Nanobody substitutions against a DUF47 domain-containing protein

The binder covered a largely helical surface of a DUF47 domain-containing protein from an Acidobacteriota bacterium, where acidic side chains lie beside a hydrophobic patch.

Target: MKEVEHKCDFLTHEIIQRLNRTFVTPLDREDIHALARSLDDVMDAIDASATLVRLYRLESVRFGARELARIITACTDQVRLALGGIEQRKGVATHAIEINRLENEADRTHQQAVSRLFDDERDPSVVMKWKEALDFLEDATDRCEDVANVLEGVMVKHG

Starting nanobody: QVQLVESGGGLVQPGGRLRLSCAASGFHSKYVIIQWYRQSPGTERELVAAIVIGSPVSDYGDSVKGRFTISRDNAKTTVYLEMNSLKPEDTATYYCSAKRRGENYWGRGTQVTVSS

Predicted structure:
């Protein structure tokens, strides 16, 4: 329990800190609001997943939870790089493509983790609780794709 | 902008019941987790129950399991705590709480007193 909570909490805080450090650059007001909202959604999904692990007292690191956290970290790294690319007016599309690839990888990892969860866990209550935490982790990568879409829209405007 | 407002507290006899409400506003995300805590003078706050808005999954502290039920209004971000079979040791100030990105938000609390 404690080890699982610590690892999820640490990964969540690391991702949130990284995103907070990379929020930059004055864009027009509409773009700023859209970007801030999409970044908030990423951070909220990650935080909610870690909170569920603590709240539900989930005791062991499930196969897949660690891998989804790694994929989310990779996604947030690509978001950070894409944000840097706005100022230099290059590379945003490349980073958006990589975020999409990572989101697809997260989908596959999530399916495998849920399949193993149903195979390995006998307690239906634990299955439902873990499934919810895994669903939130996978959803975080969808929110990263939303950020990428906002950034691509910004690049179209600034040509 | 996050606001949590508790209501429904009061005086009740042992064995009685009450329903507390927590009206939550200022949340923009489907990832909202609402918790009920309680505190008696001279003690630390104790987790009573928790629920994820938009999910049927809930959890309870050991001291209230089987007696309290947490639920939500699916149309609103209002969370209820149904308290049954109340005992004098349930006397406390009950707080509604939410956590978002490492920050805790608390309501002002509602008093529940269980006595003859």
């Amino acid at each position: 329990m404690k080890e699982v909570e610590h690892k999820c909490d640490f990964l969540t805080h690391e991702i949130i800190q990284r995103l907070n450090r990379t929020f930059v650059t004055p864009l027009d007001r509409e773009d700023i609001h859209a970007l801030a909202r999409s970044l908030d959604d990423v951070m909220d999904a990650i935080d909610a997943s870690a909170t569920l692990v603590r709240l539900y007292r989930l005791e062991s690191v499930r196969f897949g939870a660690r891998e989804l956290a790694r994929i989310i970290t990779a996604c947030t790294d690509q978001v950070r790089l894409a944000l840097g690319g706005i100022e230099q007016r290059k590379g945003v599309a490349t980073h958006a493509i990589e975020i999409n690839r990572l989101e697809n990888e997260a989908d596959r990892t999530h399916q495998q983790a849920v399949s193993r969860l149903f195979d390995d866990e006998r307690d239906p209550s634990v299955v439902m609780k873990w499934k919810e935490a895994l669903d939130f982790l996978e959803d975080a990568t969808d929110r990263c794709e939303d950020v990428a879409n906002v950034l691509e829209g910004v690049m179209v405007k600034h040509g | 902008q996050v606001q949590l407002v508790e209501s429904g507290g009061g005086l009740v006899q042992p064995g009685g019941r009450l329903r507390l409400s927590c009206a939550a506003s200022g949340f923009h995300s489907k990832y909202v987790i609402i918790q009920w805590y309680r505190q008696s003078p001279g003690t630390e706050r104790e987790l009573v129950a928790a629920i994820v808005i938009g999910s049927p999954v809930s959890d309870y502290g050991d001291s209230v399991k089987g007696r309290f039920t947490i639920s939500r209004d699916n149309a609103k971000t209002t969370v209820y705590l149904e308290m049954n079979s109340l005992k004098p040791e349930d006397t406390a100030t009950y707080y509604c709480s939410a956590k978002r990105r490492g920050e805790n938000y608390w309501g002002r609390g509602t008093q529940v007193t269980v006595s003859s």

Numbering is sequential along each chain and follows no antibody scheme. All structures and effects on binding are computed estimates, presumably reasonable, and none was measured. The starting nanobody served as the first running best.

Variant 1. S29E+I33L changed CDR1, where S29 grazed target D44 and I33 packed against target T51 and L52. Next to the running best, this variant was predicted to bind far worse. It had no reliable pose. Glutamate may have been repelled by D44, or leucine may have fitted less well than the beta-branched isoleucine.

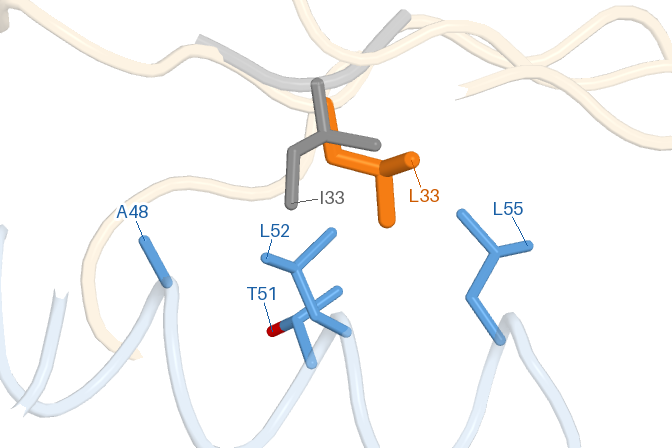
I33L laid onto the earlier design's pose near target T51 and L52, with the old side chain gray, the new one orange and target residues blue. The close-ups each come from a single predicted structure, whose polar contacts are dashed; the description keeps to bonds found in a majority of the models.

Variant 2. A50K+V57R changed CDR2, where A50 lay against target L55 and V57 against target Y56 and K129. Predicted binding under these substitutions was impaired. No dependable pose emerged, perhaps because positive charges suited neither the hydrophobic patch nor the neighborhood of K129.

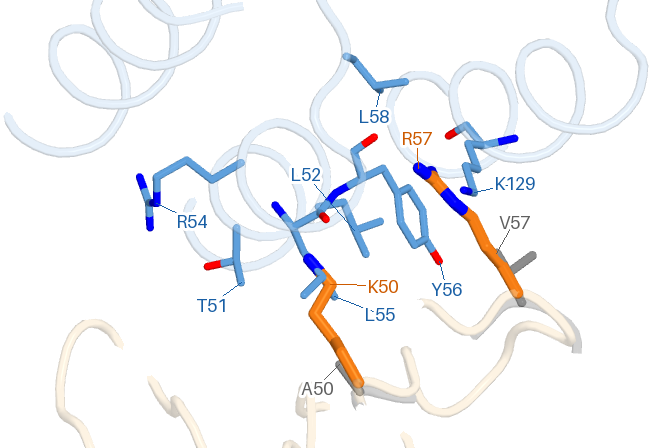
A50K+V57R laid onto the earlier design's pose near target L55, Y56 and K129.

Variant 3. Y31D+D59Y replaced CDR1's Y31, which packed against target D44, A45, A48 and F136 and hydrogen-bonded to target D139, and CDR2's D59, which formed a salt bridge with target R57. The predicted consequence was greatly weakened binding. The pose was uncertain. Aspartate at 31 would trade a broad ring for a negative charge among acids.

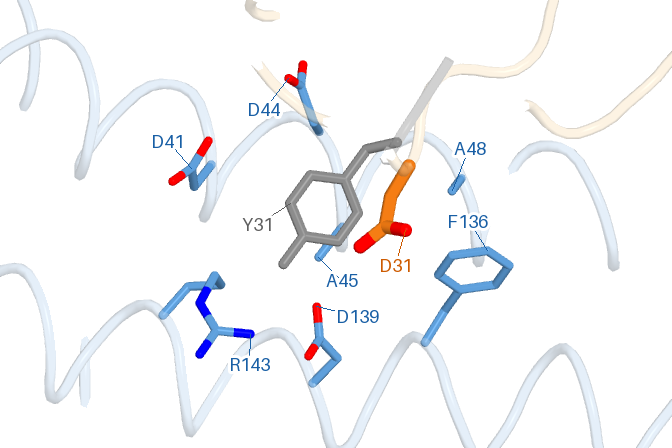
Y31D with target D44, F136 and D139.

Variant 4. Y31L+S55H replaced the same tyrosine and CDR2's S55, a hydrogen-bond partner of target E132. If these substitutions were made, binding would probably be severely compromised. The binder could not be placed reliably. Leucine cannot supply tyrosine's hydrogen bond, and histidine may have been too bulky at 55.

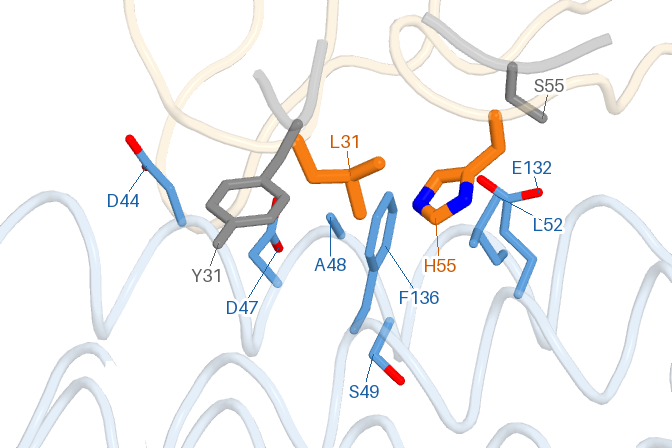
Y31L+S55H laid onto the earlier design's pose near target D44, E132 and F136.

Variant 5. V52I+V57S altered CDR2 valines, V52 resting on target L52 and F136, and V57 on target Y56 and K129. Modeling suggested that the binder lost much of its affinity. No convincing pose was found. Isoleucine may have crowded its site, or serine may have offered too little nonpolar surface.

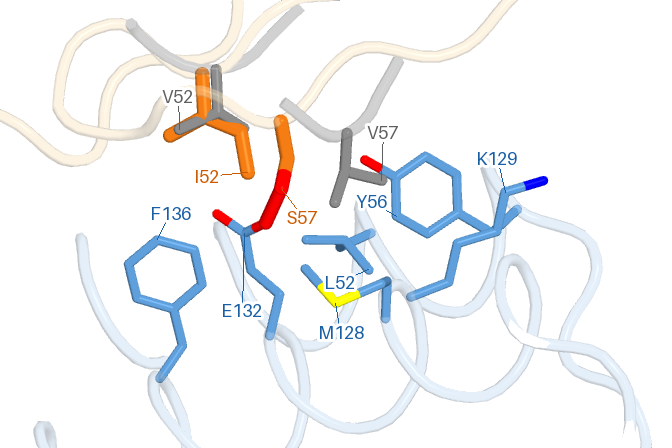
V52I+V57S with target L52, Y56 and F136.

Variant 6. A50F+V57Y put aromatic rings where A50 touched target L55 and V57 touched target Y56 and K129. The mutant was expected to bind more avidly than the running best. F50 packed against both L55 and Y56, while Y57 lay against target E132. Binder Q35 and K99 gained packing on target L55 and D47, respectively, although binder Y31 left target A48 and binder R101 lost its salt bridge to target D44. Fuller coverage of the hydrophobic patch probably helped. This became the running best.

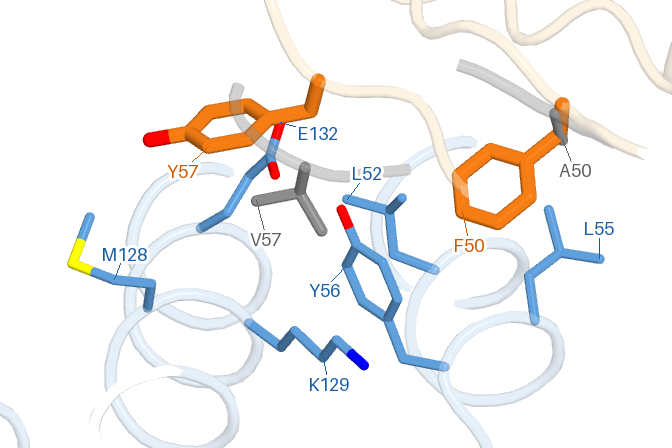
A50F+V57Y with target L55, Y56 and E132.

Variant 7. R100H+G102Y changed CDR3, where R100 formed salt bridges with target D40 and D44 and the G102 backbone hydrogen-bonded to target D47. Next to the running best, the variant was predicted to bind much worse. Its pose was unresolved. Mostly neutral histidine would pair poorly with acids, and tyrosine may have strained the loop.

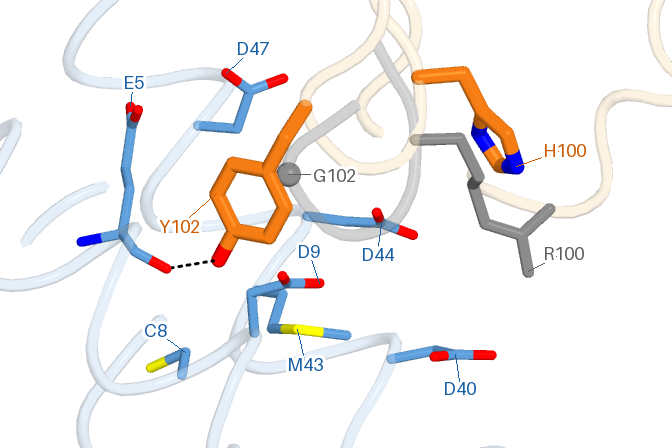
R100H+G102Y with target D40, D44 and D47.

Variant 8. Y31F+G102L removed the hydroxyl of Y31, whose hydrogen bond went to target D139, and enlarged G102 beside target D47. Computed binding was heavily impaired. No trustworthy pose resulted. The ring alone may be insufficient at 31, but leucine at 102 could equally have been responsible.

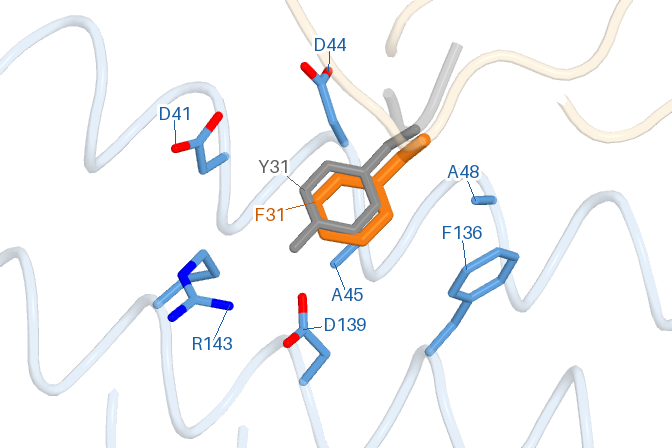
Y31F with target D44, F136 and D139.

Variant 9. Y31D+I33A shortened Y31, which lay against target D44, A45, F136 and D139, and I33, which now contacted target A48, T51 and L52. The modeled consequence was sharply weakened binding. The binder found no clear pose, plausibly because CDR1 lost packing surface and brought an acid toward acids.

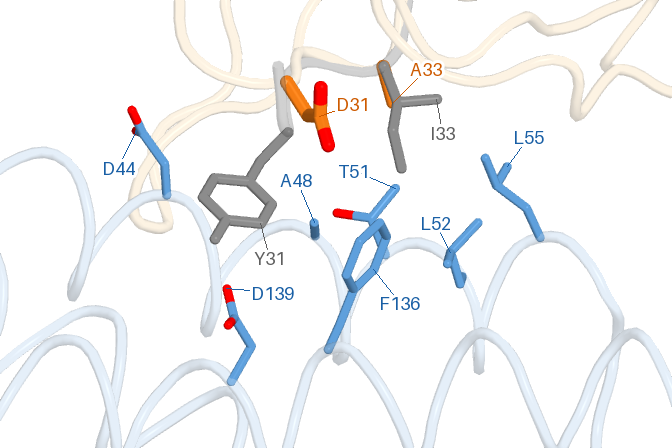
Y31D+I33A laid onto the earlier design's pose near target D44, T51, L52 and D139.

Variant 10. Y31M+E103L replaced Y31, with its hydrogen bond to target D139, and CDR3's E103, which had no stable target contact. With these substitutions, binding would probably be badly compromised. The pose was indeterminate. Methionine lacks both ring and hydroxyl, though an indirect effect of L103 remained possible.

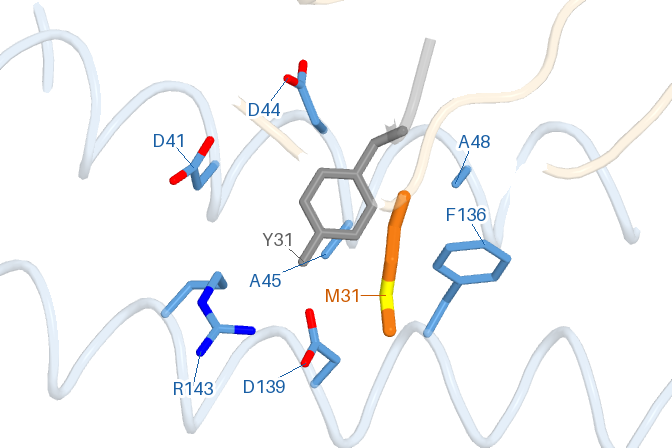
Y31M with target D44, F136 and D139.

Variant 11. Y31R+G102E introduced charges at Y31, between target D44 and D139, and at G102, beside target D47. Modeling suggested a large loss of affinity. No credible pose formed. Arginine might complement the acids without reproducing tyrosine's fit, while glutamate risked repulsion from D47.

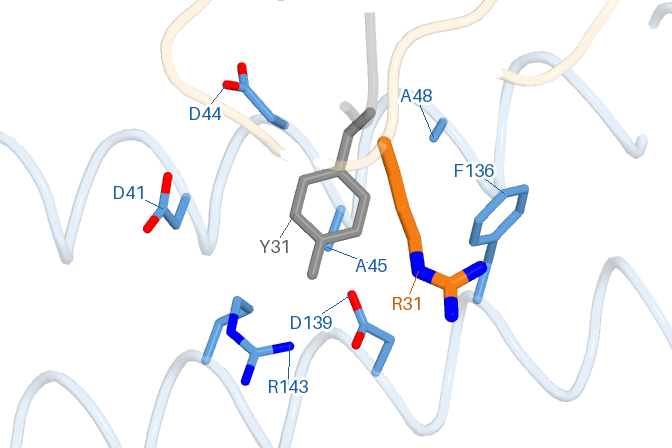
Y31R with target D44, D139 and R143.

Variant 12. D59Y+G102N replaced D59, now salt-bridged to target K129, and G102, whose backbone bonded to target D47. The mutant was expected to bind less avidly than the running best. Y59 packed against target Y56 and K129, while N102 made no lasting contact. Packing shifted elsewhere, with binder I33 leaving target A48 and L52 and binder F50 reaching L52. The new packing apparently did not repay the lost contacts.

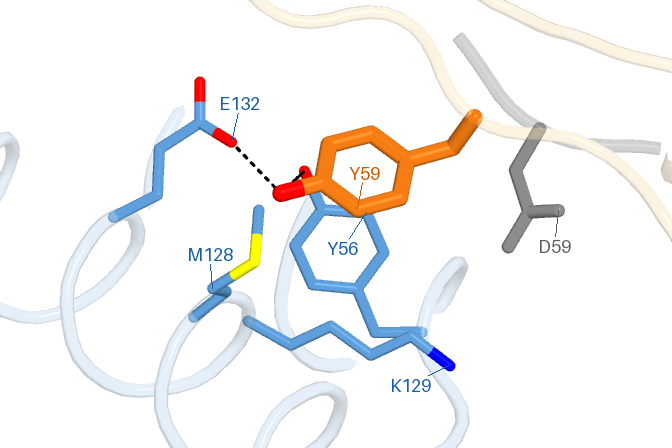
D59Y with target Y56 and K129.

Variant 13. F50W+R100K enlarged F50, which sat on target L55 and Y56, and exchanged R100, paired with target D40 and D44, for another base. Next to the running best, the variant was predicted to bind about equally well. W50 also reached target L52, and K100 kept the salt bridges, while binder D59 lost its own with target K129. Preserving aromatic character and positive charge apparently sufficed. The variant was not carried forward.

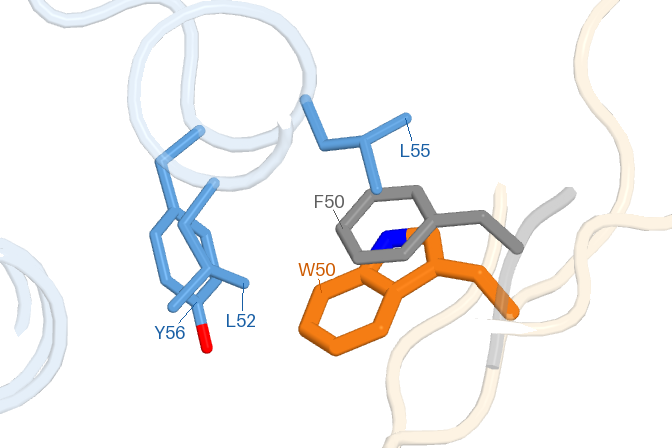
F50W with target L52, L55 and Y56.

Variant 14. D59F+E103H replaced D59, the partner of target K129, and E103, which had no regular target contact. Predicted binding was impaired. F59 packed against target Y56, and H103 remained unengaged. Binder L47 left target L55, binder K99 and G102 left target D47, and K99 approached the like-charged target R54. These wider losses may have mattered more than the salt bridge, which variant 13 also lacked.

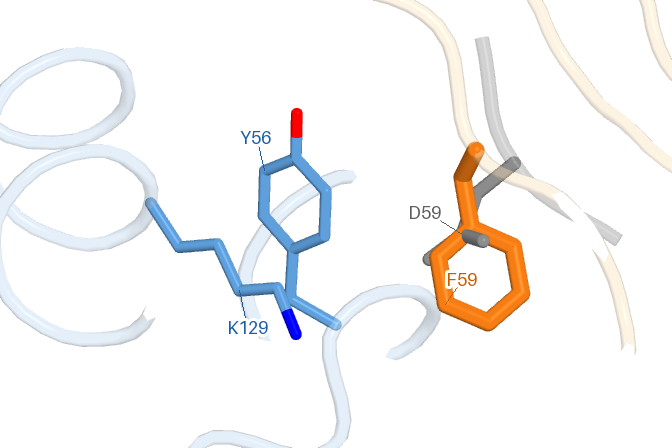
D59F with target Y56 and K129.

Variant 15. Y31I+R101F replaced Y31, hydrogen-bonded to target D139, and CDR3's R101, salt-bridged to target D40. The computed consequence was weakened binding. The binder adopted a different pose, with I31 making no consistent contact and F101 lying on target A96, I97 and N100. Removing these polar anchors probably released it from the acidic surface.

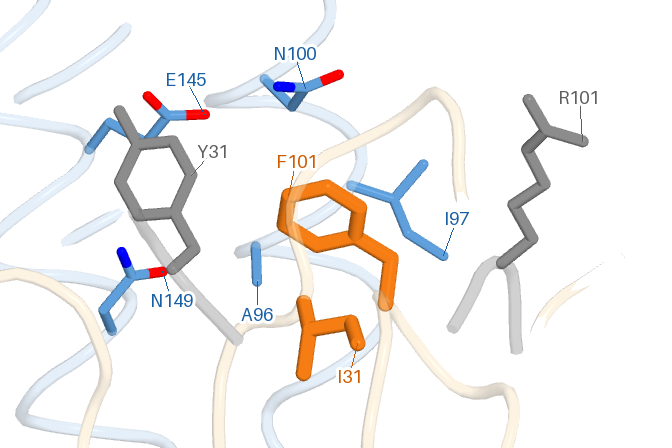
Y31I+R101F with the old binder laid onto the new pose, showing target A96, I97 and N100.

Variant 16. S55A+K99R changed S55, hydrogen-bonded to target E132, and CDR3's K99, which paired with target E5 and packed against target D47. If these substitutions were made, binding would probably be improved. A55 only brushed target F136. R99 formed a salt bridge with D47 and a hydrogen bond with target T51, despite nearby target R54. Binder F50 and Y57 gained packing on target L52 and F136, respectively, while binder G102 lost its bond to D47. Arginine's broad guanidinium group may have helped, though neither substitution was tested alone. This became the running best.

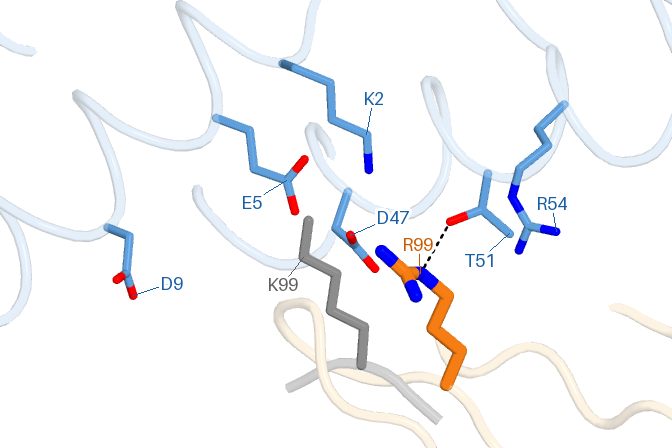
K99R with target E5, D47, T51 and R54.

Variant 17. I34L+P56K changed I34 in CDR1 and P56 in CDR2, neither in steady contact with the target. Modeling suggested that the binder lost a great deal of affinity. Neither new residue made lasting contact. Binder R99 lost its salt bridge to target D47 and binder Y57 left target F136, although binder R101 gained bonds to target D40, D44 and D47. The contacts did not explain so large a drop; altered loop shape was one possibility.

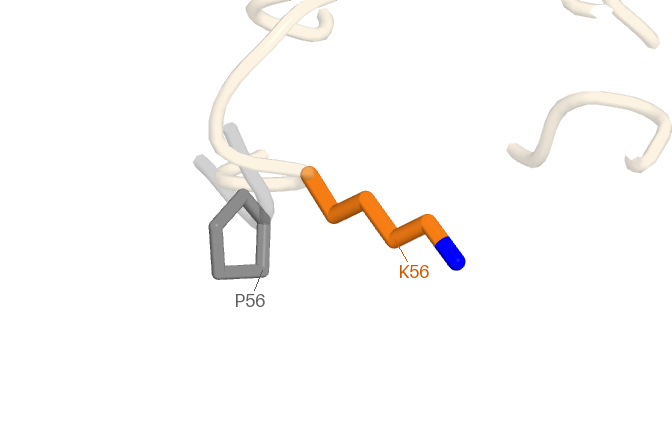
P56K, with no target residue close enough to be drawn.

Variant 18. Y57I+G102P replaced Y57, which packed against target L52, E132 and F136, and G102, which now only skimmed target D47. The mutant was expected to bind more avidly than the running best. I57 kept those partners and added target Y56, while P102 had no stable contact. Binder P56 reached target E132, binder R101 reached target M43, and binder R99 moved away from target R54, although binder S29 lost a hydrogen bond to target D44. Isoleucine may have fitted the patch better, or proline may have stiffened CDR3. Both were carried forward.

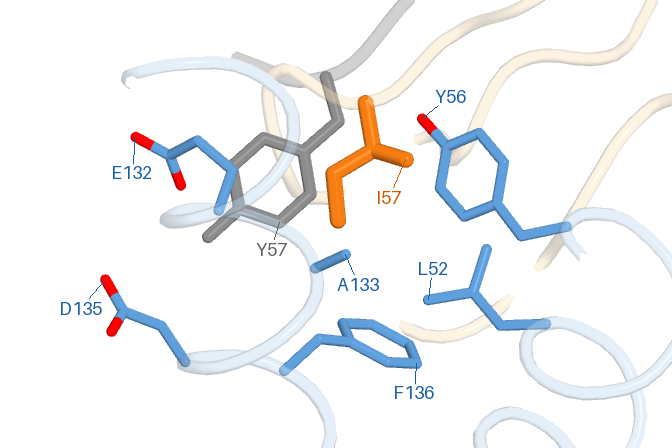
Y57I with target L52, Y56, E132 and F136.

The best design overall was variant 18, carrying A50F+S55A+V57I+K99R+G102P relative to the start. It was predicted to bind far better than the starting nanobody, with moderate confidence in the modeled interface.

Final nanobody: QVQLVESGGGLVQPGGRLRLSCAASGFHSKYVIIQWYRQSPGTERELVAFIVIGAPISDYGDSVKGRFTISRDNAKTTVYLEMNSLKPEDTATYYCSARRRPENYWGRGTQVTVSS

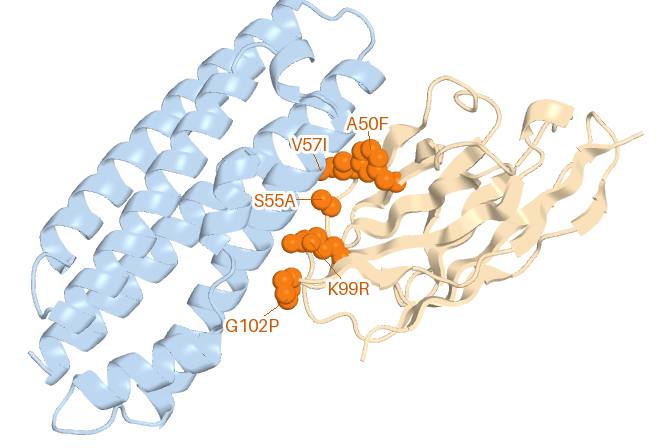
The final complex, with the target pale blue, the binder pale orange and side chains differing from the start as orange spheres.

The predictions favored nonpolar coverage of target L52, L55, Y56 and F136, with an aromatic residue at binder position 50 and isoleucine at 57, supported by binder I33 and V52. They also favored positive charge toward target D40, D44 and D47, supplied in the final design by binder R99 and R101, with arginine or lysine acceptable at 100. Binder Y31 appeared worth keeping for its packing and its hydrogen bond to target D139, since every variant replacing it fared worse.

Substitutions always came in pairs, so individual assignments remained inferences. With that caveat, the predictions argued against charges at binder positions 50 and 57, new acids facing the acidic surface, aromatics in place of binder D59, anything tried at 102 other than glycine or proline, and changing binder I34 and P56 together.